Nanobody variants against bacteriohemerythrin

Target, bacteriohemerythrin from an uncultured Desulfovibrio species: MTPDDIQWVREYAVGVDSIDNAHRELFAIVRRLHIITEQEKRYQWVAEEGIKYLKRYALKHFEDEEAYMRAIRYPGLPGHLLQHEGFRTRVLPRVEGHLAAAGYSPDAIQRFLTILRLWITRHILVHDKNIRPEGADTDTAAESRAKHNTF

Starting nanobody (VHH): QLQLQESGPGLVKPSETLSLTCTVSGGSISAPYSSWGWIRQPPGKGLEWIGHIFDGILAFYNPSLENRVTISVDTSKNQFSLKLSSVTAADTAVYYCARIVNNSIANFYVDVRGQGTLVTVSS

Predicted structure:
């Protein structure tokens, strides 16, 4: 996987500047950690600190996103909160456990970053793009999900 | 030649758990960045994605099934499995295991699929 494959693209746009900027920064942090892991001989210490930063940034972003959703009275807030809670309590601890068990090897770090990127990407496309004010038109989530599956 | 073969009971009683295993030969389930998953086709309907597990770690599930489905891997046997709890007649379908490939940011497709196994939910 190359650094150019790990970038925010316009398809991820939610349409809210604060959210879109935070998403761009998340992808930028992931991309930097991939690069550091490939190029630095002492990558493990730098990657460990960088991963701690990535986690804090993502969790803070979820808090900000939740505050935004409350401010606009987003009707889907309860379901969206469950997705964030699932990340905090199940997904993140699980992938961290695998990383620690593998001793922060270069391959384990790359797999950890890839898994987080995939979770974030799906969360943006399936859940974040539905964020809208109370009373706004019903989304086309079914149409978007059809584009994600090919048999 | 990568080959996938489903196994498990063809008849399941309502409210019980449907359990299937996929045995992979001609390749490793532990290949980095690999995805392994399940799709199904109910009688007279199109194919429905159930879910898949990425890298043996992160599972993605169809939102309509998420509360009832578990996909897991057993690397020592080169197998992965499906458990679908609290089944009803609506879960009667042909079930296929598959290797899943992400072809872009938002899309995935099946590149290798098993022959399929009919599971009937009936009292």
């Amino acid at each position: 996987m190359t650094p150019d494959d790990i970038q925010w693209v316009r398809e991820y746009a939610v349409g809210v500047d604060s959210i879109d900027n935070a998403h761009r920064e998340l992808f930028a942090i992931v991309r930097r950690l991939h690069i550091i892991t490939e190029q630095e001989k002492r990558y493990q210490w730098v990657a460990e600190e960088g991963i701690k930063y990535l986690k804090r940034y993502a969790l803070k972003h979820f808090e900000d996103e939740e505050a935004y959703m409350r401010a606009i009275r987003y009707p889907g807030l309860p379901g969206h909160l469950l997705q964030h809670e699932g990340f905090r309590t199940r997904v993140l601890p699980r992938v961290e456990g695998h990383l620690a068990a593998a001793g922060y090897s270069p391959d384990a770090i790359q797999r950890f970053l890839t898994i987080l990127r995939l979770w974030i990407t799906r969360h943006i496309l399936v859940h974040d793009k539905n964020i809208r004010p109370e009373g706004a038109d019903t989304d086309t989530a079914a149409e978007s999900r059809a584009k994600h599956n090919t048999f | 030649q990568l080959q996938l073969q489903e196994s498990g009971p063809g008849l399941v009683k309502p409210s019980e758990t449907l359990s299937l295993t996929c045995t992979v030969s001609g390749g490793s389930i532990s290949a980095p960045y690999s995805s392994w998953g399940w799709i199904r086709q109910p009688p007279g309907k199109g194919l429905e994605w159930i879910g898949h597990i990425f890298d043996g770690i992160l599972a993605f599930y169809n939102p309509s099934l998420e509360n009832r489905v578990t996909i897991s891997v057993d690397t020592s046997k080169n197998q992965f499995s499906l458990k679908l709890s609290s089944v009803t007649a609506a879960d009667t379908a042909v079930y296929y295991c598959a290797r899943i490939v992400n072809n872009s940011i938002a899309n995935f497709y099946v590149d290798v699929r098993g022959q399929g196994t009919l599971v009937t939910v009936s009292s």

The site is mostly helical. The binder's CDR2 covers a hydrophobic patch that includes target Val91, Ile115, Leu118 and Trp119, flanked by Arg111 and Arg122. CDR1 meets target Arg111 and Thr114, CDR3 reaches target Tyr12, and CDR3 and the framework together hold the target's tail, Asn149 to Phe151. Numbering is sequential along each chain and follows no antibody scheme.

All structures and binding outcomes here are computed predictions, not measurements. Each round mutates the template, meaning the best design so far.

Round 1 is A106S. Predicted outcome: loss of affinity. Ala106 in CDR3 only grazes target Leu125, Lys147 and His148. The serine variant cannot be placed reliably, so no contact explains the loss, and the starting design remains the template.

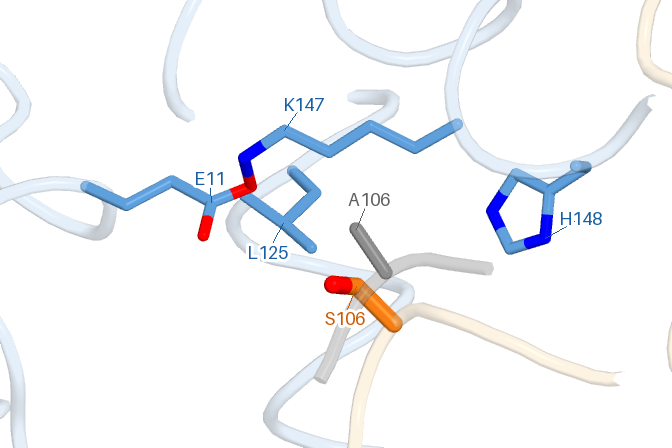
A106S, with the old side chain in gray, the new one in orange, and target Glu11, Leu125, Lys147 and His148 in blue. Here and below, any dashes link polar atoms that lie close in one sampled model; the discussion ignores those that don't recur across predictions.

In round 2, the A106L variant seems, as modelled, to bind about as strongly as the template. Leucine reaches target Leu125 and Arg145, while binder Ile57 picks up target Val95 and binder Ile105 picks up target Thr121. There is apparently room for a larger nonpolar side chain but little reward for it. Alanine stays.

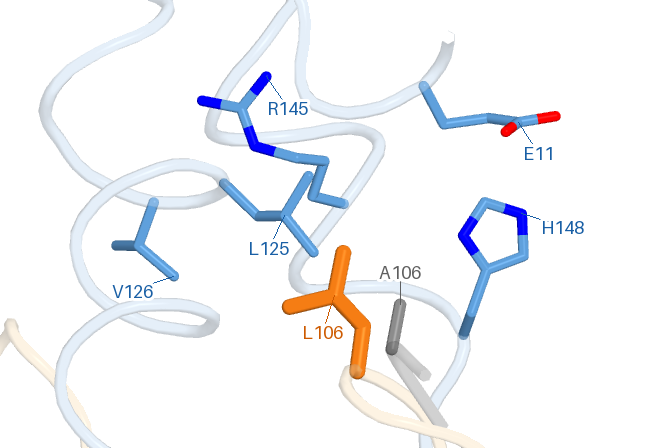
A106L beside target Leu125, Val126, Arg145 and His148.

When you put S104Y into the binder in round 3, predicted affinity rises. Ser104 in CDR3 has no lasting partner, whereas tyrosine lies against target Asp5. Nearby, binder Asn102 gains contact with target Leu118, and binder Ala106 with target Thr121. The ring probably spans a gap that serine cannot, helping to seat the loop. S104Y joins the template.

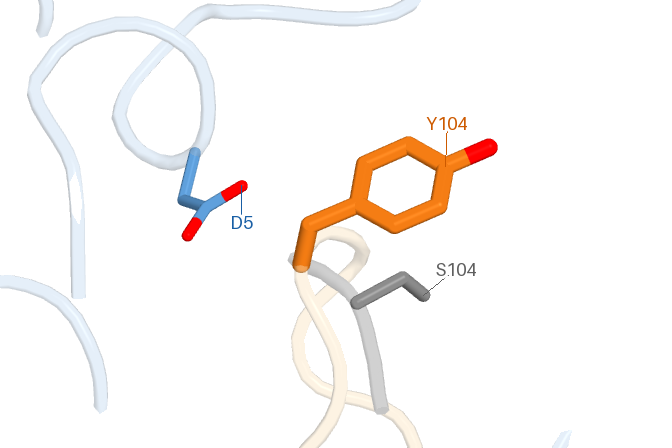
S104Y near target Asp5, with the old binder laid onto the new pose.

Round 4 is N107R. Predicted outcome: no change in affinity. Asn107 in CDR3 makes no consistent contact in this template, and arginine merely brushes target Thr150 and Phe151, while binder Phe108 loses its packing against target Asn149. The new charge finds no salt bridge, and the mutation is dropped.

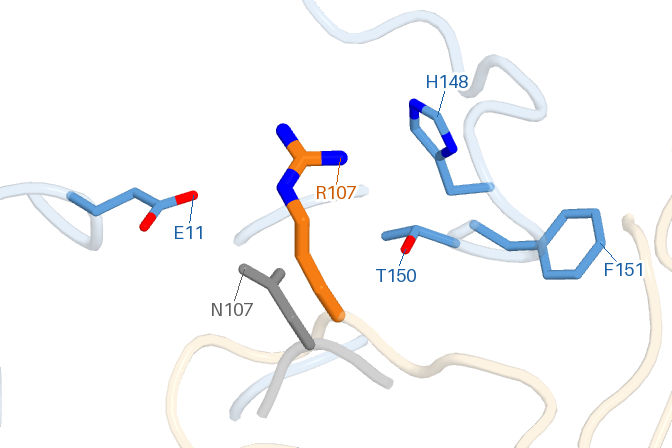
N107R with target Glu11, His148, Thr150 and Phe151.

In round 5, the N102Y variant is predicted to bind more strongly than the template. Both side chains rest on target Leu118, but an aromatic ring plausibly suits that nonpolar surface better than a small amide. Target Arg122 also changes partners, gaining a backbone hydrogen bond from binder Ala106 and packing from binder Phe108 while losing binder Trp49. N102Y is carried forward.

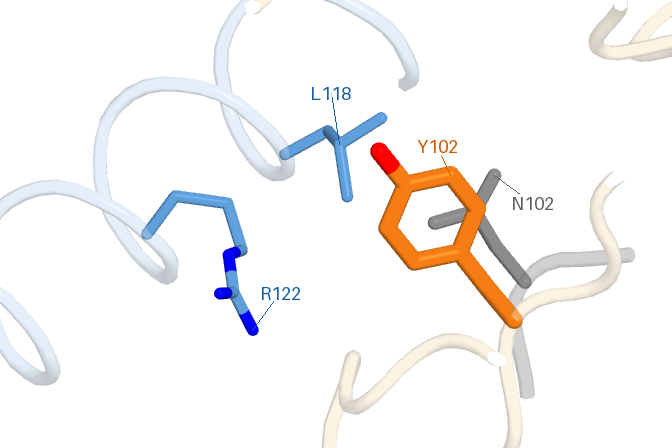
N102Y beside target Leu118 and Arg122.

With N103I+N107L in the binder in round 6, computed affinity falls. Position 103 engages the target with neither side chain. Leu107 settles on target His148, where asparagine lightly touches Arg122, Leu125 and His148. Some contacts appear elsewhere, including binder Tyr102 on target Met1, but binder Ala106 lets go of target Thr121 and Arg122, and binder Phe108 also leaves that arginine. This CDR3 rearrangement may be the cost, though neither mutation can be singled out. Both are dropped.

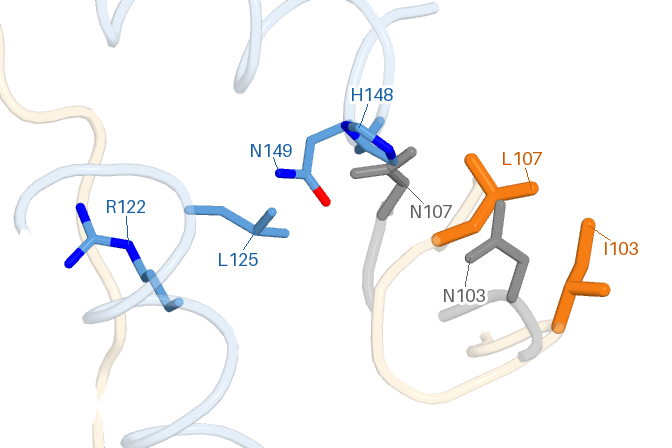
N103I+N107L with target Arg122, Leu125, His148 and Asn149.

Round 7 is G56S+Y102M. Predicted outcome: gain of affinity. Gly56 in CDR2 skims target Arg94, and serine has no stable contact. Methionine, flexible and nonpolar, takes over the packing on target Leu118. Binder Tyr104 gains a backbone hydrogen bond to target Arg117, and binder Val110 pairs its backbone with that of target Thr150. Target Arg122 trades the contacts gained in round 5 for binder Trp49 again. Both mutations enter the template, and their separate contributions are unknown.

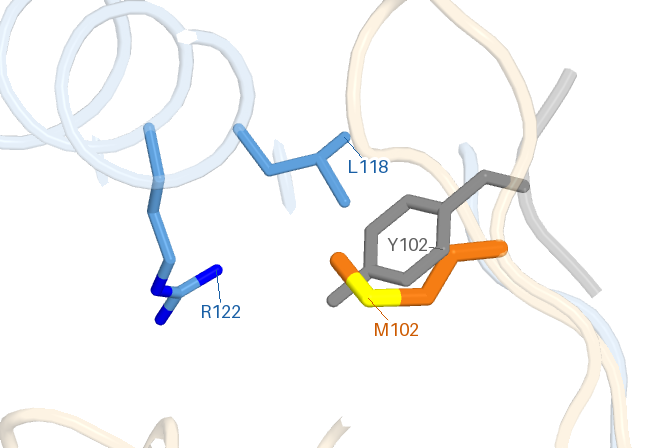
Y102M beside target Leu118 and Arg122.

In round 8, the I105N variant appears in the prediction to bind more strongly than the template. Ile105 in CDR3 lies against target Tyr12 and makes a backbone hydrogen bond to target Arg145. Asparagine keeps only the Tyr12 contact, so the contacts do not explain the gain. A small polar group may simply be more comfortable near target Glu11. I105N is kept.

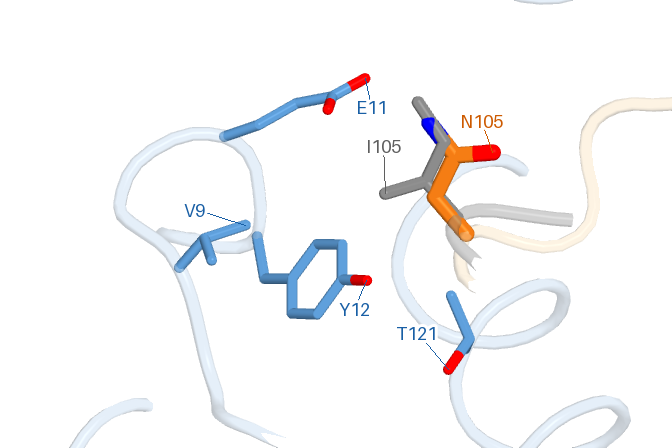
I105N among target Val9, Glu11, Tyr12 and Thr121.

When you put Y33S+Y104W into the binder in round 9, predicted affinity falls sharply. Tyr33 in CDR1 lies across target Arg111 and Thr114, and serine holds neither. Trp104 preserves the contacts with target Asp5 and Arg117 and adds Val9. The missing CDR1 ring is the likelier cause, but tryptophan is not tested alone and may contribute. The template is unchanged.

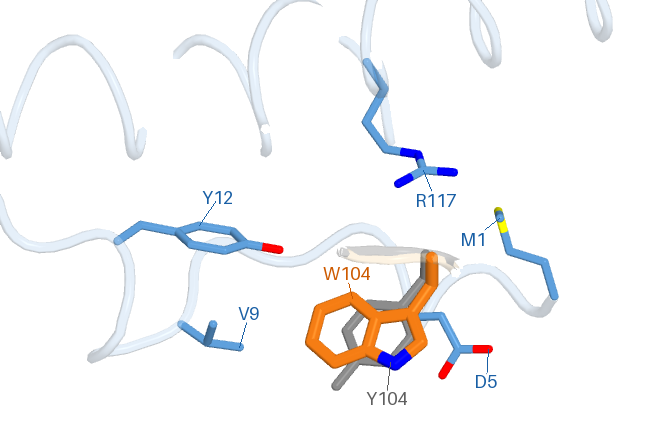
Y104W with target Met1, Asp5, Val9, Tyr12 and Arg117.

Round 10 is D55W. Predicted outcome: a large loss of affinity. Asp55 in CDR2 forms a salt bridge with target Arg111. Tryptophan spreads over target Arg111, Thr114 and Ile115 but cannot pair with the charge, and binder Tyr33 loses its own hold on that arginine. Extra packing seems a poor substitute for the ion pair, and aspartate stays.

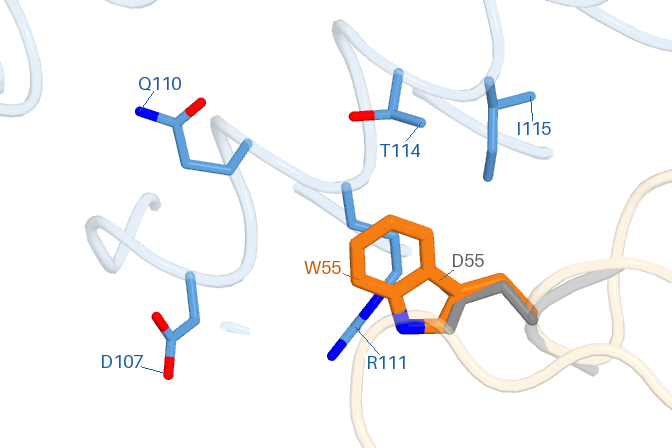
D55W with target Gln110, Arg111, Thr114 and Ile115.

In round 11, the A106E variant is modelled as binding far less strongly than the template. Ala106 now sits against target Thr121 and Arg122. Glutamate exchanges that packing for a salt bridge to the same arginine, and among other shifts binder Phe60 comes off target Trp119. Since leucine is tolerated in the earlier template and serine is not, polarity near target Leu125 and Val126 is a likelier problem than size. A106E is dropped.

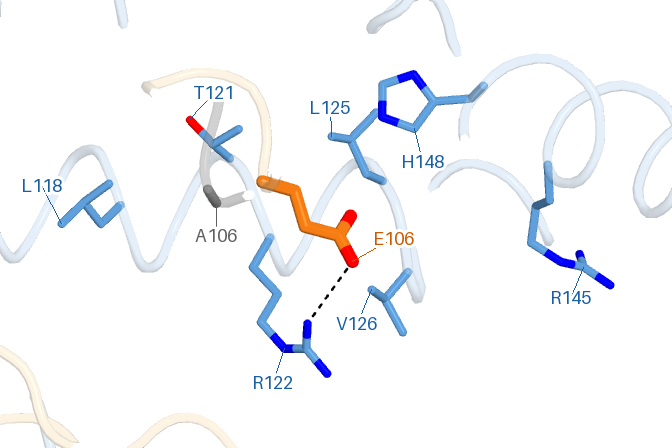
A106E among target Leu118, Thr121, Arg122, Leu125 and Val126.

Putting Y33N into the binder in round 12 lowers predicted affinity. Like serine, asparagine fails to keep the contacts with target Arg111 and Thr114, and here no second mutation clouds the result. The broad ring probably supplies reach and surface that short polar side chains lack. Tyr33 stays.

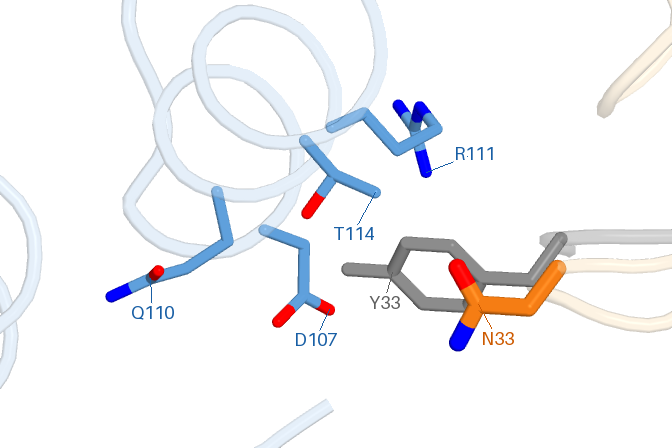
Y33N with target Asp107, Gln110, Arg111 and Thr114.

Round 13 is F60D. Predicted outcome: a large loss of affinity. Phe60 in CDR2 nestles against target Leu118, Trp119 and Arg122. Aspartate keeps the arginine contact and adds a salt bridge to it, but abandons both hydrophobic partners. Uncovering them and placing a charge alongside probably costs more than the ion pair returns. The template keeps phenylalanine.

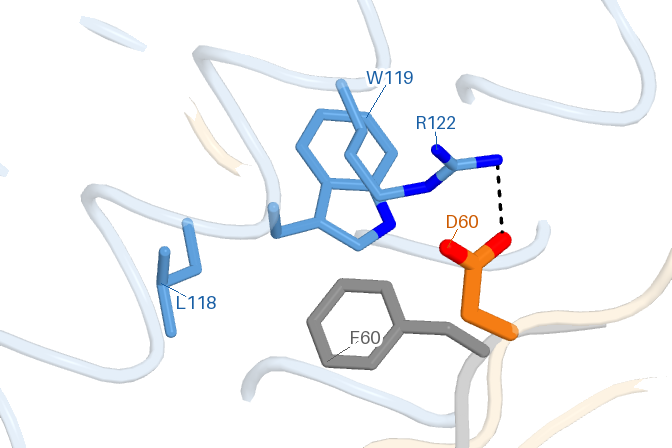
F60D beside target Leu118, Trp119 and Arg122.

In round 14, the D55S+N105R variant is expected to bind much less strongly than the template. Ser55 loses the salt bridge and only grazes target Arg111 and Ile115. Arg105 retains target Tyr12, adds Val9 and forms a salt bridge with Glu11. Round 10 suggests that losing Asp55 is the main cost, although this pair cannot show whether Arg105 helps or hurts. Neither is kept.

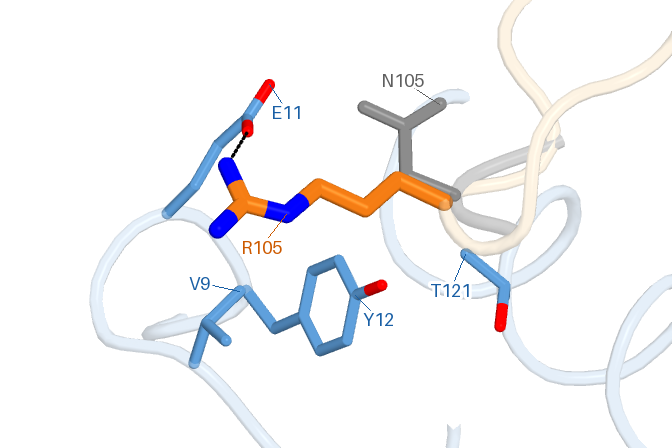
N105R among target Val9, Glu11, Tyr12 and Thr121.

When you put D55L into the binder in round 15, predicted affinity drops steeply. Leucine resembles aspartate in shape but has no charge to offer target Arg111. The variant has no dependable pose, so its contacts are unknown, but the result agrees with the other replacements of Asp55. The template stands.

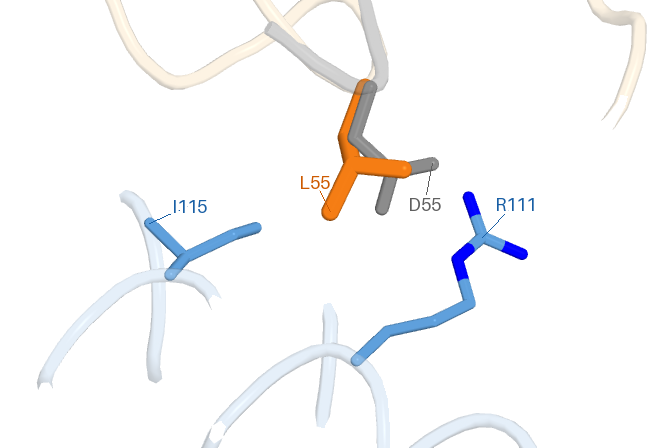
D55L near target Arg111 and Ile115, with the variant laid onto the earlier design's pose.

The best design is the template from round 8, which carries G56S+N102M+S104Y+I105N relative to the start. It is predicted to bind far more strongly than the starting nanobody, and its interface is modelled with confidence.

Final sequence: QLQLQESGPGLVKPSETLSLTCTVSGGSISAPYSSWGWIRQPPGKGLEWIGHIFDSILAFYNPSLENRVTISVDTSKNQFSLKLSSVTAADTAVYYCARIVMNYNANFYVDVRGQGTLVTVSS

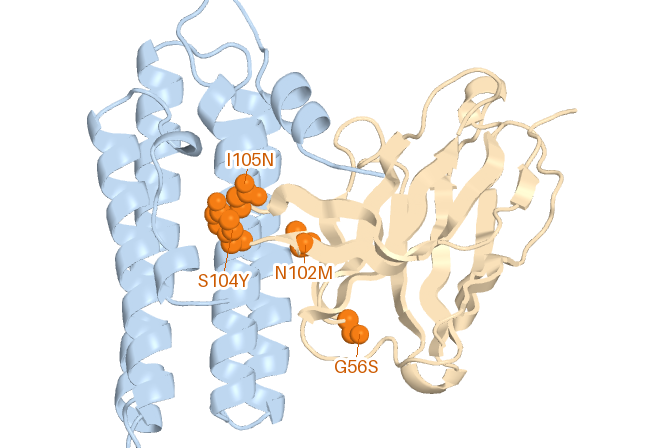
The whole final complex, with the target in pale blue, the binder in pale orange and the side chains that differ from the start as orange spheres.

Against this target, the predictions favor a binder with aspartate at 55 to pair with target Arg111, tyrosine at 33 to lie along that arginine and target Thr114, and phenylalanine at 60 to cover target Leu118 and Trp119. Binder Phe54, Ile57 and Leu58 complete the hydrophobic face, while binder Ile39, Leu47, Trp49 and Phe108 to Val110 hold the target's tail, although no mutation tests these. In CDR3, the predictions favor tyrosine at 104, a largely nonpolar side chain such as methionine or tyrosine at 102, asparagine over isoleucine at 105, and a nonpolar residue at 106, where alanine is enough. They argue against removing the charge at 55, shrinking 33 to a small polar residue, or placing an acid at 60 or 106, even when it forms a salt bridge with target Arg122.